# Mutating a nanobody against a DUF1259 protein

A lone phenylalanine sat among the strands of the target site, in a mixed company of greasy, polar and charged side chains. The target was a DUF1259 domain-containing protein from Bacillales, and the binder was a 113-residue nanobody. All structures and binding changes described here were computed, and none was measured in the lab.

Target sequence: MGKVKAKAKASPQFRRLCNRFSAILGGTEHEITRGPVCFVSRNRKFNASILGRKTTSPLVRYQLFSFESLNSSGRALCLGETALFQNQVNRLLSNLRKNGIKVTAVHNHWLFDNPRLMYIHWESIDNPIAFARKVKRSIAFLG

Starting nanobody: QVQLQESGGGLVQPGGSLRLSCAASGTDYAFIFAGWYRQAPGKERELVASIILKKTIKYAESVEGRFTISRDNVKNTLYLQMNSLKPEDTAMYYCRDERSGSWGQGTQVTVSS

In silico complex, binder last:
Amino acid sequence: MGKVKAKAKASPQFRRLCNRFSAILGGTEHEITRGPVCFVSRNRKFNASILGRKTTSPLVRYQLFSFESLNSSGRALCLGETALFQNQVNRLLSNLRKNGIKVTAVHNHWLFDNPRLMYIHWESIDNPIAFARKVKRSIAFLG
Amino acid sequence: QVQLQESGGGLVQPGGSLRLSCAASGTDYAFIFAGWYRQAPGKERELVASIILKKTIKYAESVEGRFTISRDNVKNTLYLQMNSLKPEDTAMYYCRDERSGSWGQGTQVTVSS
Repeated sequence: MGKVKAKAKASPQFRRLCNRFSAILGGTEHEITRGPVCFVSRNRKFNASILGRKTTSPLVRYQLFSFESLNSSGRALCLGETALFQNQVNRLLSNLRKNGIKVTAVHNHWLFDNPRLMYIHWESIDNPIAFARKVKRSIAFLG
Repeated sequence: QVQLQESGGGLVQPGGSLRLSCAASGTDYAFIFAGWYRQAPGKERELVASIILKKTIKYAESVEGRFTISRDNVKNTLYLQMNSLKPEDTAMYYCRDERSGSWGQGTQVTVSS
């Protein structure tokens, strides 16, 4: 139960877990930051415009996942978020909830986008591999 | 609260180079999603470069091939290497931690003979 200091180096076990976490989620890249925190990014590919201009910006077309505060029982604080289309929101929300994952925020980032882009966020305390599998199943329909 | 401090600006001749740094405090994992912006007198602030983690990078067309964004996740520091500087690169340069929304105070880059 003792707190892990925020500046502790990631153990070999944590690194292996982060590699597996990223592989399950289909991460474009991953890294471990101080904490340690495992961060995974995945690039989405979809067409969108903002203020009438086509965008390929990573500010727009992303998915992010992380876990941190891994304890001795193998449970961690696991987080995620994704860009998606407005008509995909309720299906993703339902998929996440069926897996016991708490949905936290659903909002837009852009005022004048076409199509309408939404961003949904979720959180869980879970084994990171189990969480990654739940999220993979939940987001699979997005492409 | 995340606090950001830029450094490395200055006066340089055309064709010269500068390396900007942005140090973060108040968090152990700044710049997971980050960017450099610039604002020239009388102009709107514009994105120069953005980065997610280490490899997901985007540049403004005007600087691509000349500027390189990077970060050090151990030092919580964001960098902008600026090569082949031109007078039109003259501006106040700001770092931003996109996740927290925090801005630095800015560092002046002036390119003139």

Numbering runs sequentially along each chain and follows no antibody scheme. Residues belong to the nanobody unless marked as the target's. Each design was compared with the parent sequence, meaning the best one found up to that point.

## L53Y+T56S

L53Y+T56S seemed to diminish predicted affinity. In CDR2, the second of the three binding loops, a leucine became a larger aromatic residue and a threonine lost its methyl group. Neither this design nor the starting nanobody could be placed reliably on the target, so contacts could not explain the loss. Both mutations were dropped.

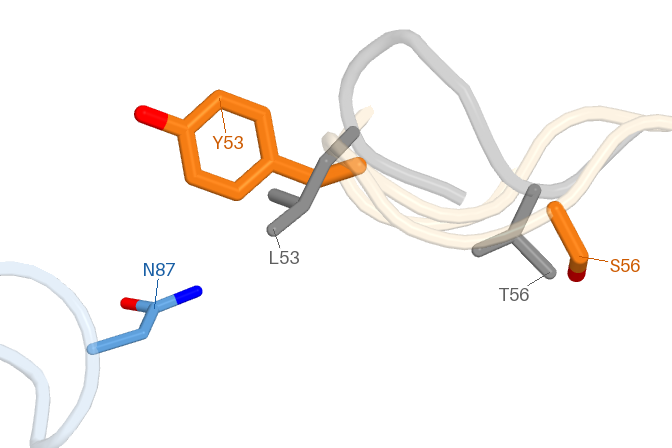
L53Y+T56S near target N87, with the old binder laid onto the new pose, old side chains in gray, new ones in orange and the target in blue. Each close-up shows one of several predicted models, with close polar atoms joined by dashes; the description keeps to bonds found in a majority of the models.

## K54N+T56N

I read K54N+T56N as a non-event for predicted binding. Two neutral amides entered CDR2 and a positive charge left, but the binding geometry remained uncertain. The starting nanobody stayed the parent sequence.

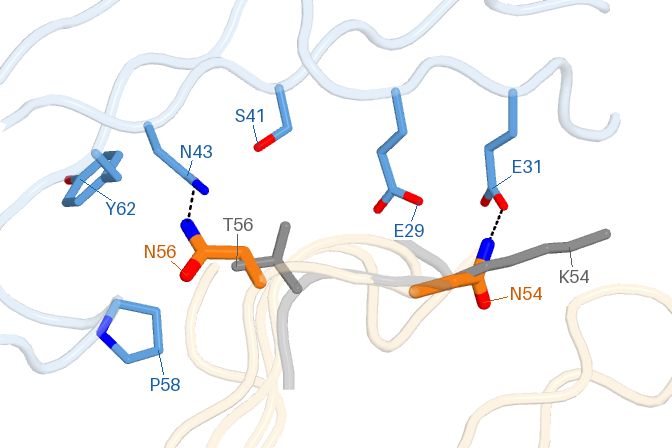
K54N+T56N with target E29, E31, S41, N43, P58 and Y62.

## I32V+F33I

For I32V+F33I, the model reported improved binding. A credible complex now emerged, with CDR1 residue V32 against target F39 and L64, and I33 against target Y62 and L64. Both side chains had shrunk while staying hydrophobic, which may have let the loop settle onto this greasy patch. Their contributions could not be separated, and both were carried forward.

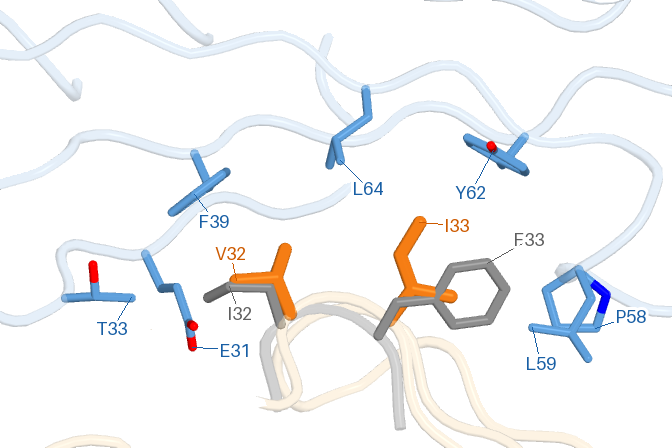
I32V+F33I with target F39, L59, Y62 and L64.

## Y29W+T56D

The computed consequence of Y29W+T56D for complex formation was a loss. In the parent sequence, Y29 of CDR1 lay against target T33, V37 and F39, while T56 hydrogen-bonded to target E29 and touched target P58. The mutant had no dependable placement. Tryptophan may have been too bulky, or aspartate may have been repelled by the target glutamate. Neither was kept.

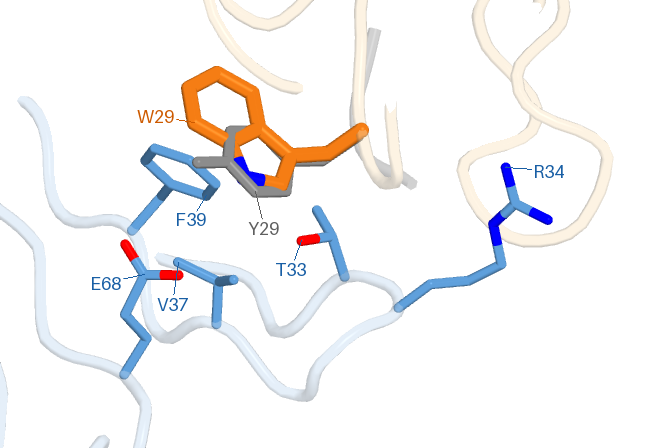
Y29W with target T33, R34, V37 and F39.

## G26S+Y29I

When G26S+Y29I was modeled, it appeared to impair binding severely. G26 in CDR1 had made no consistent target contact, although glycine can permit loop shapes that serine disfavors. Isoleucine removed the ring that had rested on target T33, V37 and F39. Either change could explain why the complex became ill-defined, and both were discarded.

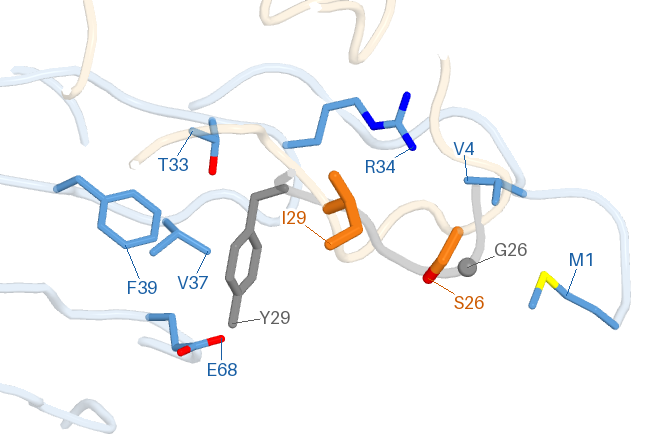
G26S+Y29I laid onto the earlier design's pose, near target T33, V37 and F39.

## I52Y

Against the parent sequence, I52Y came out strongly negative for computed binding. I52 in CDR2 had nestled against target P58 and Y62, and with tyrosine no convincing arrangement remained. A single mutation makes attribution easy, though the mechanism is still an inference: the long, rigid side chain probably did not fit. Isoleucine stayed.

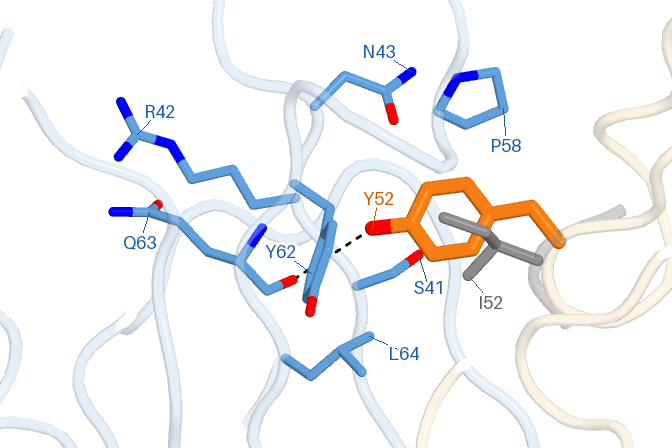
I52Y with target S41, N43, P58 and Y62.

## K54F+T56N

K54F+T56N seemed to diminish predicted affinity sharply. Both original CDR2 residues had hydrogen-bonded to target E29, and T56 had also touched target P58. Placing a hydrophobic ring near that acidic residue, while also replacing threonine, may have disturbed the polar network. The model could no longer position the nanobody with confidence, and the pair was dropped.

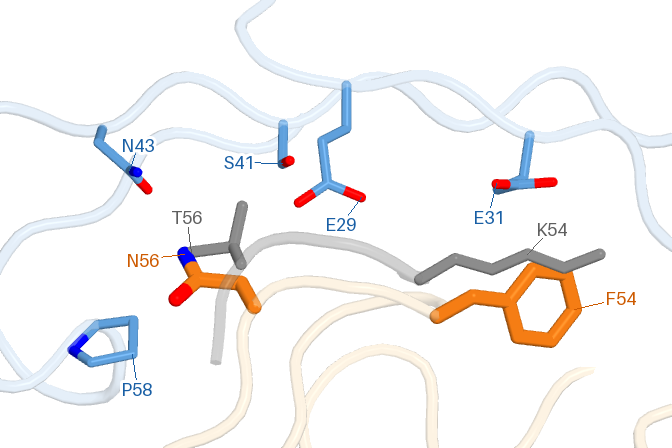
K54F+T56N with target E29, E31, N43 and P58.

## V32N+E98V

As I saw it, V32N+E98V was a large loss for predicted binding. V32 had covered target F39 and L64, and E98 in CDR3 had leaned on target L59. Burying an amide against hydrophobic groups costs it hydrogen bonds to water, so V32N was a plausible cause, but the shorter, branched V98 may also have contributed. The design lacked a reliable pose and was set aside.

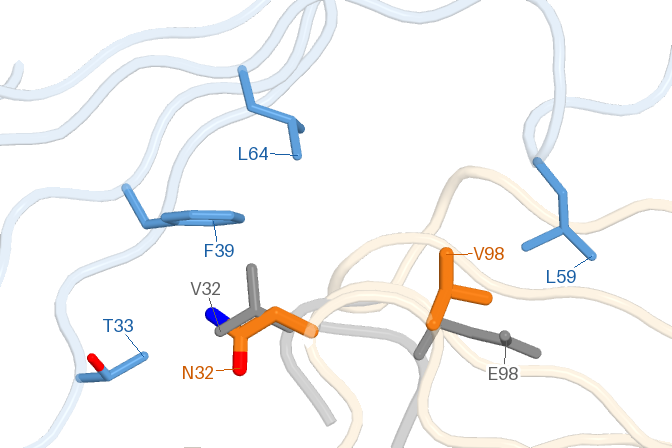
V32N+E98V with target T33, F39, L59 and L64.

## K54P

The model's output for K54P was greatly impaired binding. K54 had made a backbone hydrogen bond with target E29, whereas the proline design found no trustworthy fit. Proline lacks an amide hydrogen and restricts the backbone, so it probably disrupted the local geometry behind that bond. Lysine was retained.

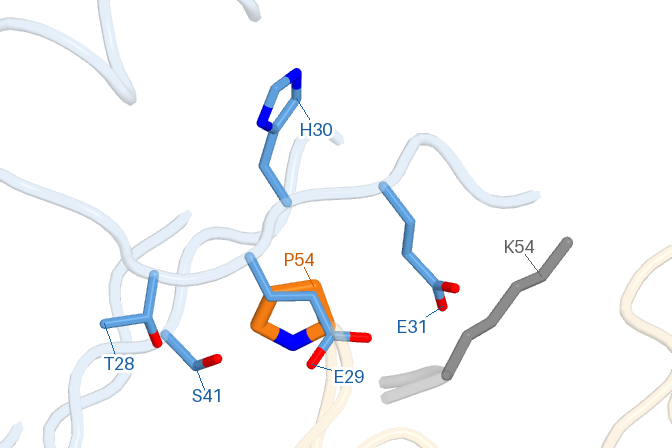
K54P laid onto the earlier design's pose, near target E29, H30 and E31.

## D28W+R99K

For D28W+R99K, the predicted effect on complex formation was a gain. D28 in CDR1 had formed salt bridges with target K7 and R34, while W28 only grazed target R34. In CDR3, R99 had rested on target L64, and K99 instead formed a salt bridge with target E81. The new charge pair may have outweighed those lost, but the contacts gave no clear explanation. Both mutations joined the parent sequence.

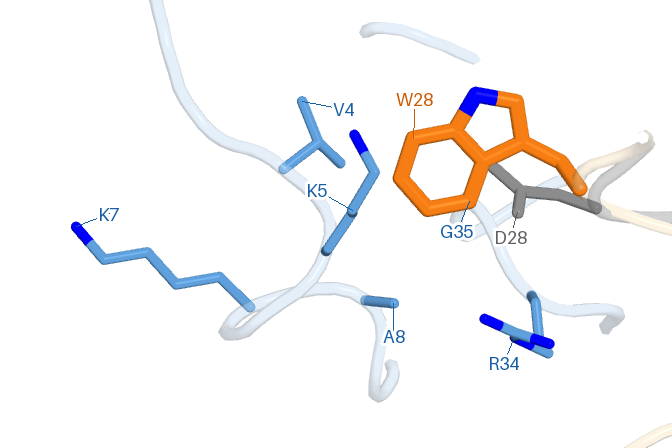
D28W with target K7, R34 and G35.

## I52L

Once modeled, I52L appeared to enhance binding. Isoleucine had touched target P58 and Y62, and leucine touched target P58 and S41. Elsewhere, K58 picked up contact with target S57, and E98 regained contact with target L59. Leucine has the same size as isoleucine but branches farther from the backbone, so, taken with I52Y, this suggested a snug space sensitive to shape. L52 was kept.

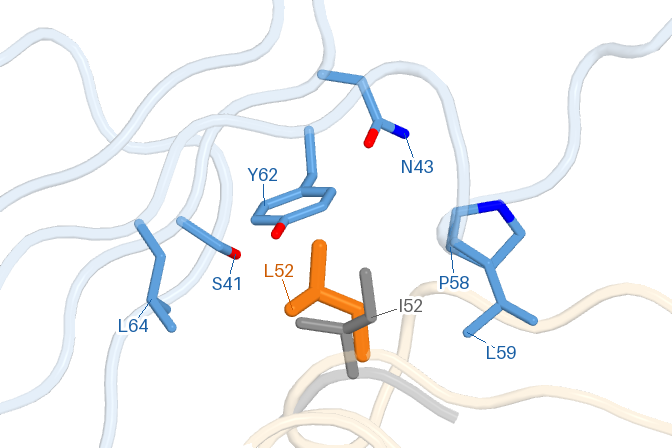
I52L with target S41, P58 and Y62.

## Y29A+K55T

Compared with the parent sequence, Y29A+K55T was heavily negative for computed binding. Alanine stripped away the ring that had met target T33, V37 and F39. K55 in CDR2 had lain along target E29 and shared a backbone hydrogen bond with it, an arrangement that branched threonine might have strained. No well-defined complex survived, and neither mutation was retained.

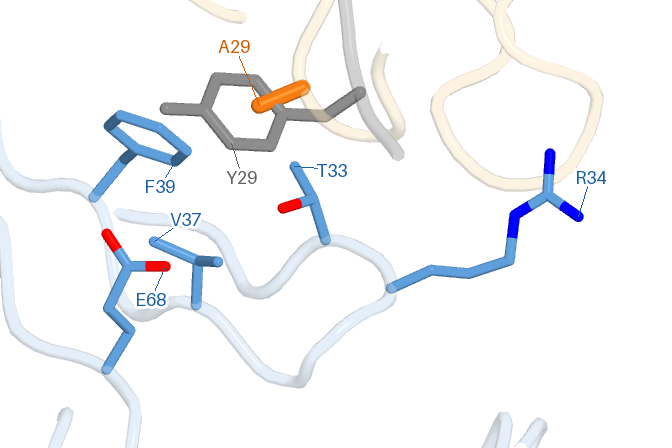
Y29A with target T33, V37 and F39.

## V32I+K55N

V32I+K55N seemed to leave predicted affinity about intact. I32 met target F39 and L64 just as valine had, and N55 preserved the backbone hydrogen bond to target E29 while giving up lysine's packing. Both positions therefore looked somewhat tolerant. The return to I32 also hinted that F33I had mattered more in the earlier pair, although it was never tested alone. The parent sequence was unchanged.

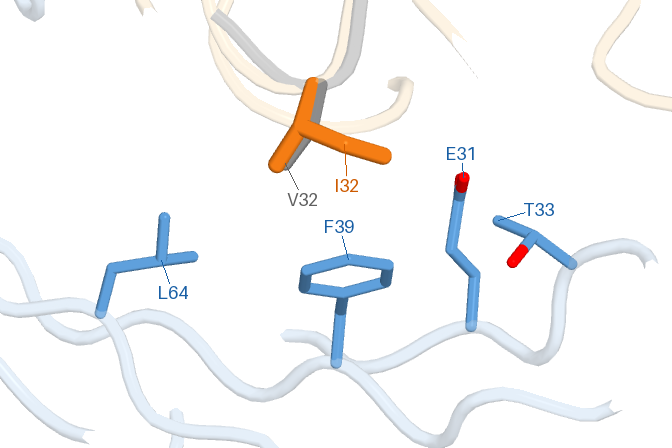
V32I with target E31, T33, F39 and L64.

## T56D+K58Y

To my eye, T56D+K58Y was a gain for predicted binding. D56 gave up threonine's hydrogen bond to target E29 and sat against target N43 and P58. Nearby in CDR2, K58 had hydrogen-bonded to target T56 and touched target S57 and P58, while Y58 kept only the serine contact. W28 also gained a backbone hydrogen bond to target R34, so the nanobody may have shifted into a better seat.

Both mutations were carried forward. T56D had earlier been part of a loss alongside Y29W, which now cast suspicion on that tryptophan, though the parent sequences differed.

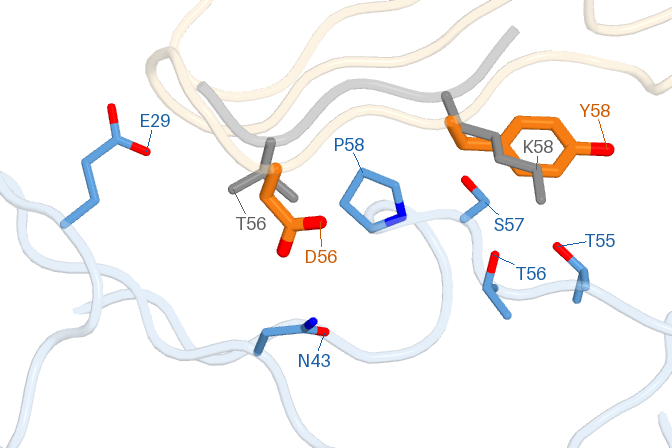
T56D+K58Y with target E29, N43, T56, S57 and P58.

## Y29A+S50N

For Y29A+S50N, the model returned much poorer binding. Y29 again lost the ring that had lain on target T33, V37 and F39. S50 in CDR2 had hydrogen-bonded to target S57 and touched target L59, where asparagine may have been too large. With no reliable structure, the two effects could not be disentangled, and the design was dropped.

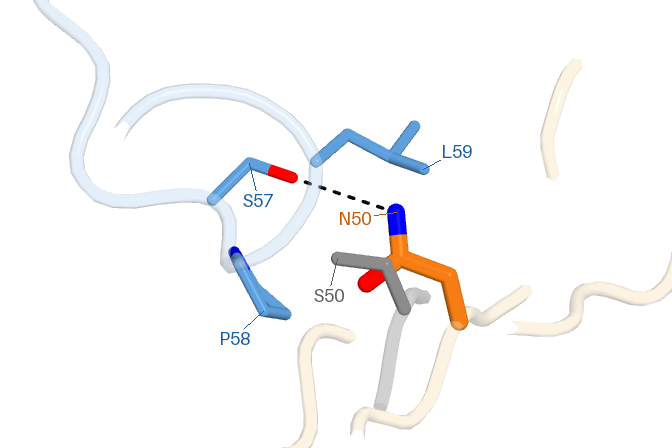
S50N with target S57, P58 and L59.

## L53F+D56E

The modeled consequence of L53F+D56E was a steep loss in complex formation. L53 had been surrounded by target E29, H30, E31, F39 and S41, perhaps leaving little room for a ring. Glutamate kept the charge of D56 but lengthened a side chain already touching target N43 and P58. Crowding at either position could explain the uncertain placement that followed. Neither mutation was kept.

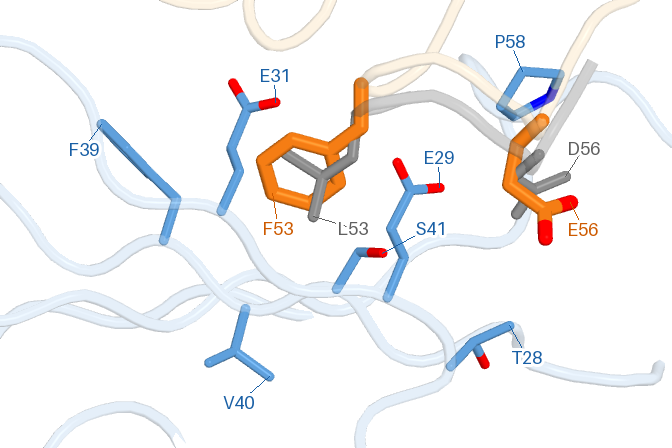
L53F+D56E with target E29, E31, F39, S41 and P58.

## I33V+S50H

In the model, I33V+S50H appeared to impair binding badly. I33, by then against target L59 and Y62, lost a carbon, while a bulky imidazole replaced the hydroxyl of S50, which had sat beside target S57 and L59. The pair may have opened a gap in one place and crowded another. The docking became unreliable, and the parent sequence stood.

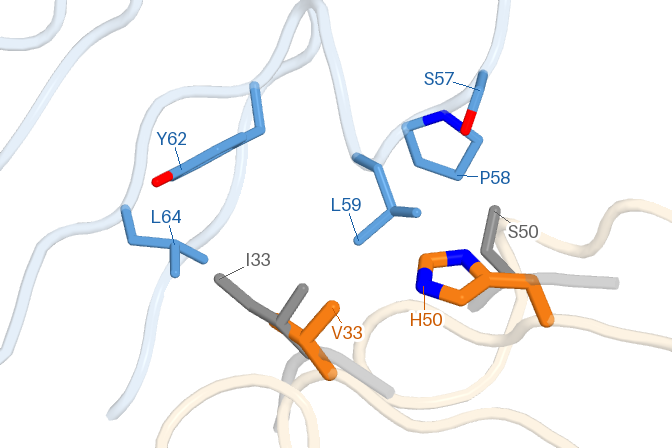
I33V+S50H with target S57, P58, L59 and Y62.

## The resulting nanobody

The best design overall was D28W+I32V+F33I+I52L+T56D+K58Y+R99K. It was predicted to bind far better than the starting nanobody, although confidence in its interface was only moderate.

Final sequence: QVQLQESGGGLVQPGGSLRLSCAASGTWYAFVIAGWYRQAPGKERELVASILLKKDIYYAESVEGRFTISRDNVKNTLYLQMNSLKPEDTAMYYCRDEKSGSWGQGTQVTVSS

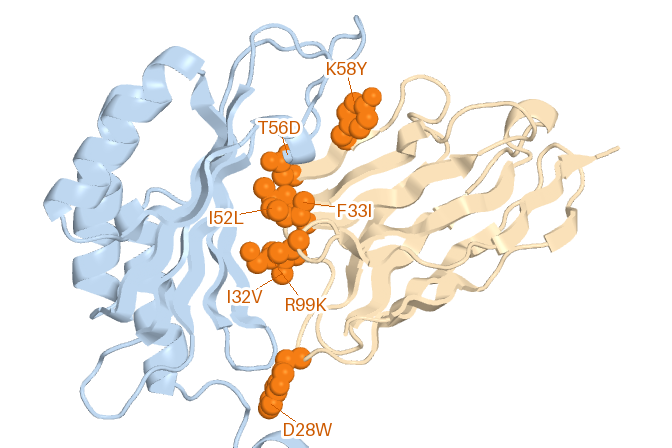
The whole final complex, with the target in pale blue, the binder in pale orange and side chains that differ from the start as orange spheres.

## What this target wanted from a binder

In CDR1, the predictions favored hydrophobic coverage around target F39, Y62 and L64: tyrosine at 29, valine or isoleucine at 32, and isoleucine at 33. Every design that replaced Y29 fared worse, though each carried a second mutation.

In CDR2, they favored a small serine at 50 beside target S57, leucines at 52 and 53, and backbone hydrogen bonds from 54 and 55 to target E29. D56 with Y58 was favored as a pair, as was W28 with K99, whose positive charge met target E81. In the final model, framework R71 and N73 added polar contacts with target E31, while framework L47 and CDR3 E98 rested on target L59.

The clearest things to avoid were tyrosine at 52 and proline at 54, each tested alone. Paired mutations argued more tentatively against larger residues at 50, phenylalanine at 53 or 54, and a polar side chain at 32.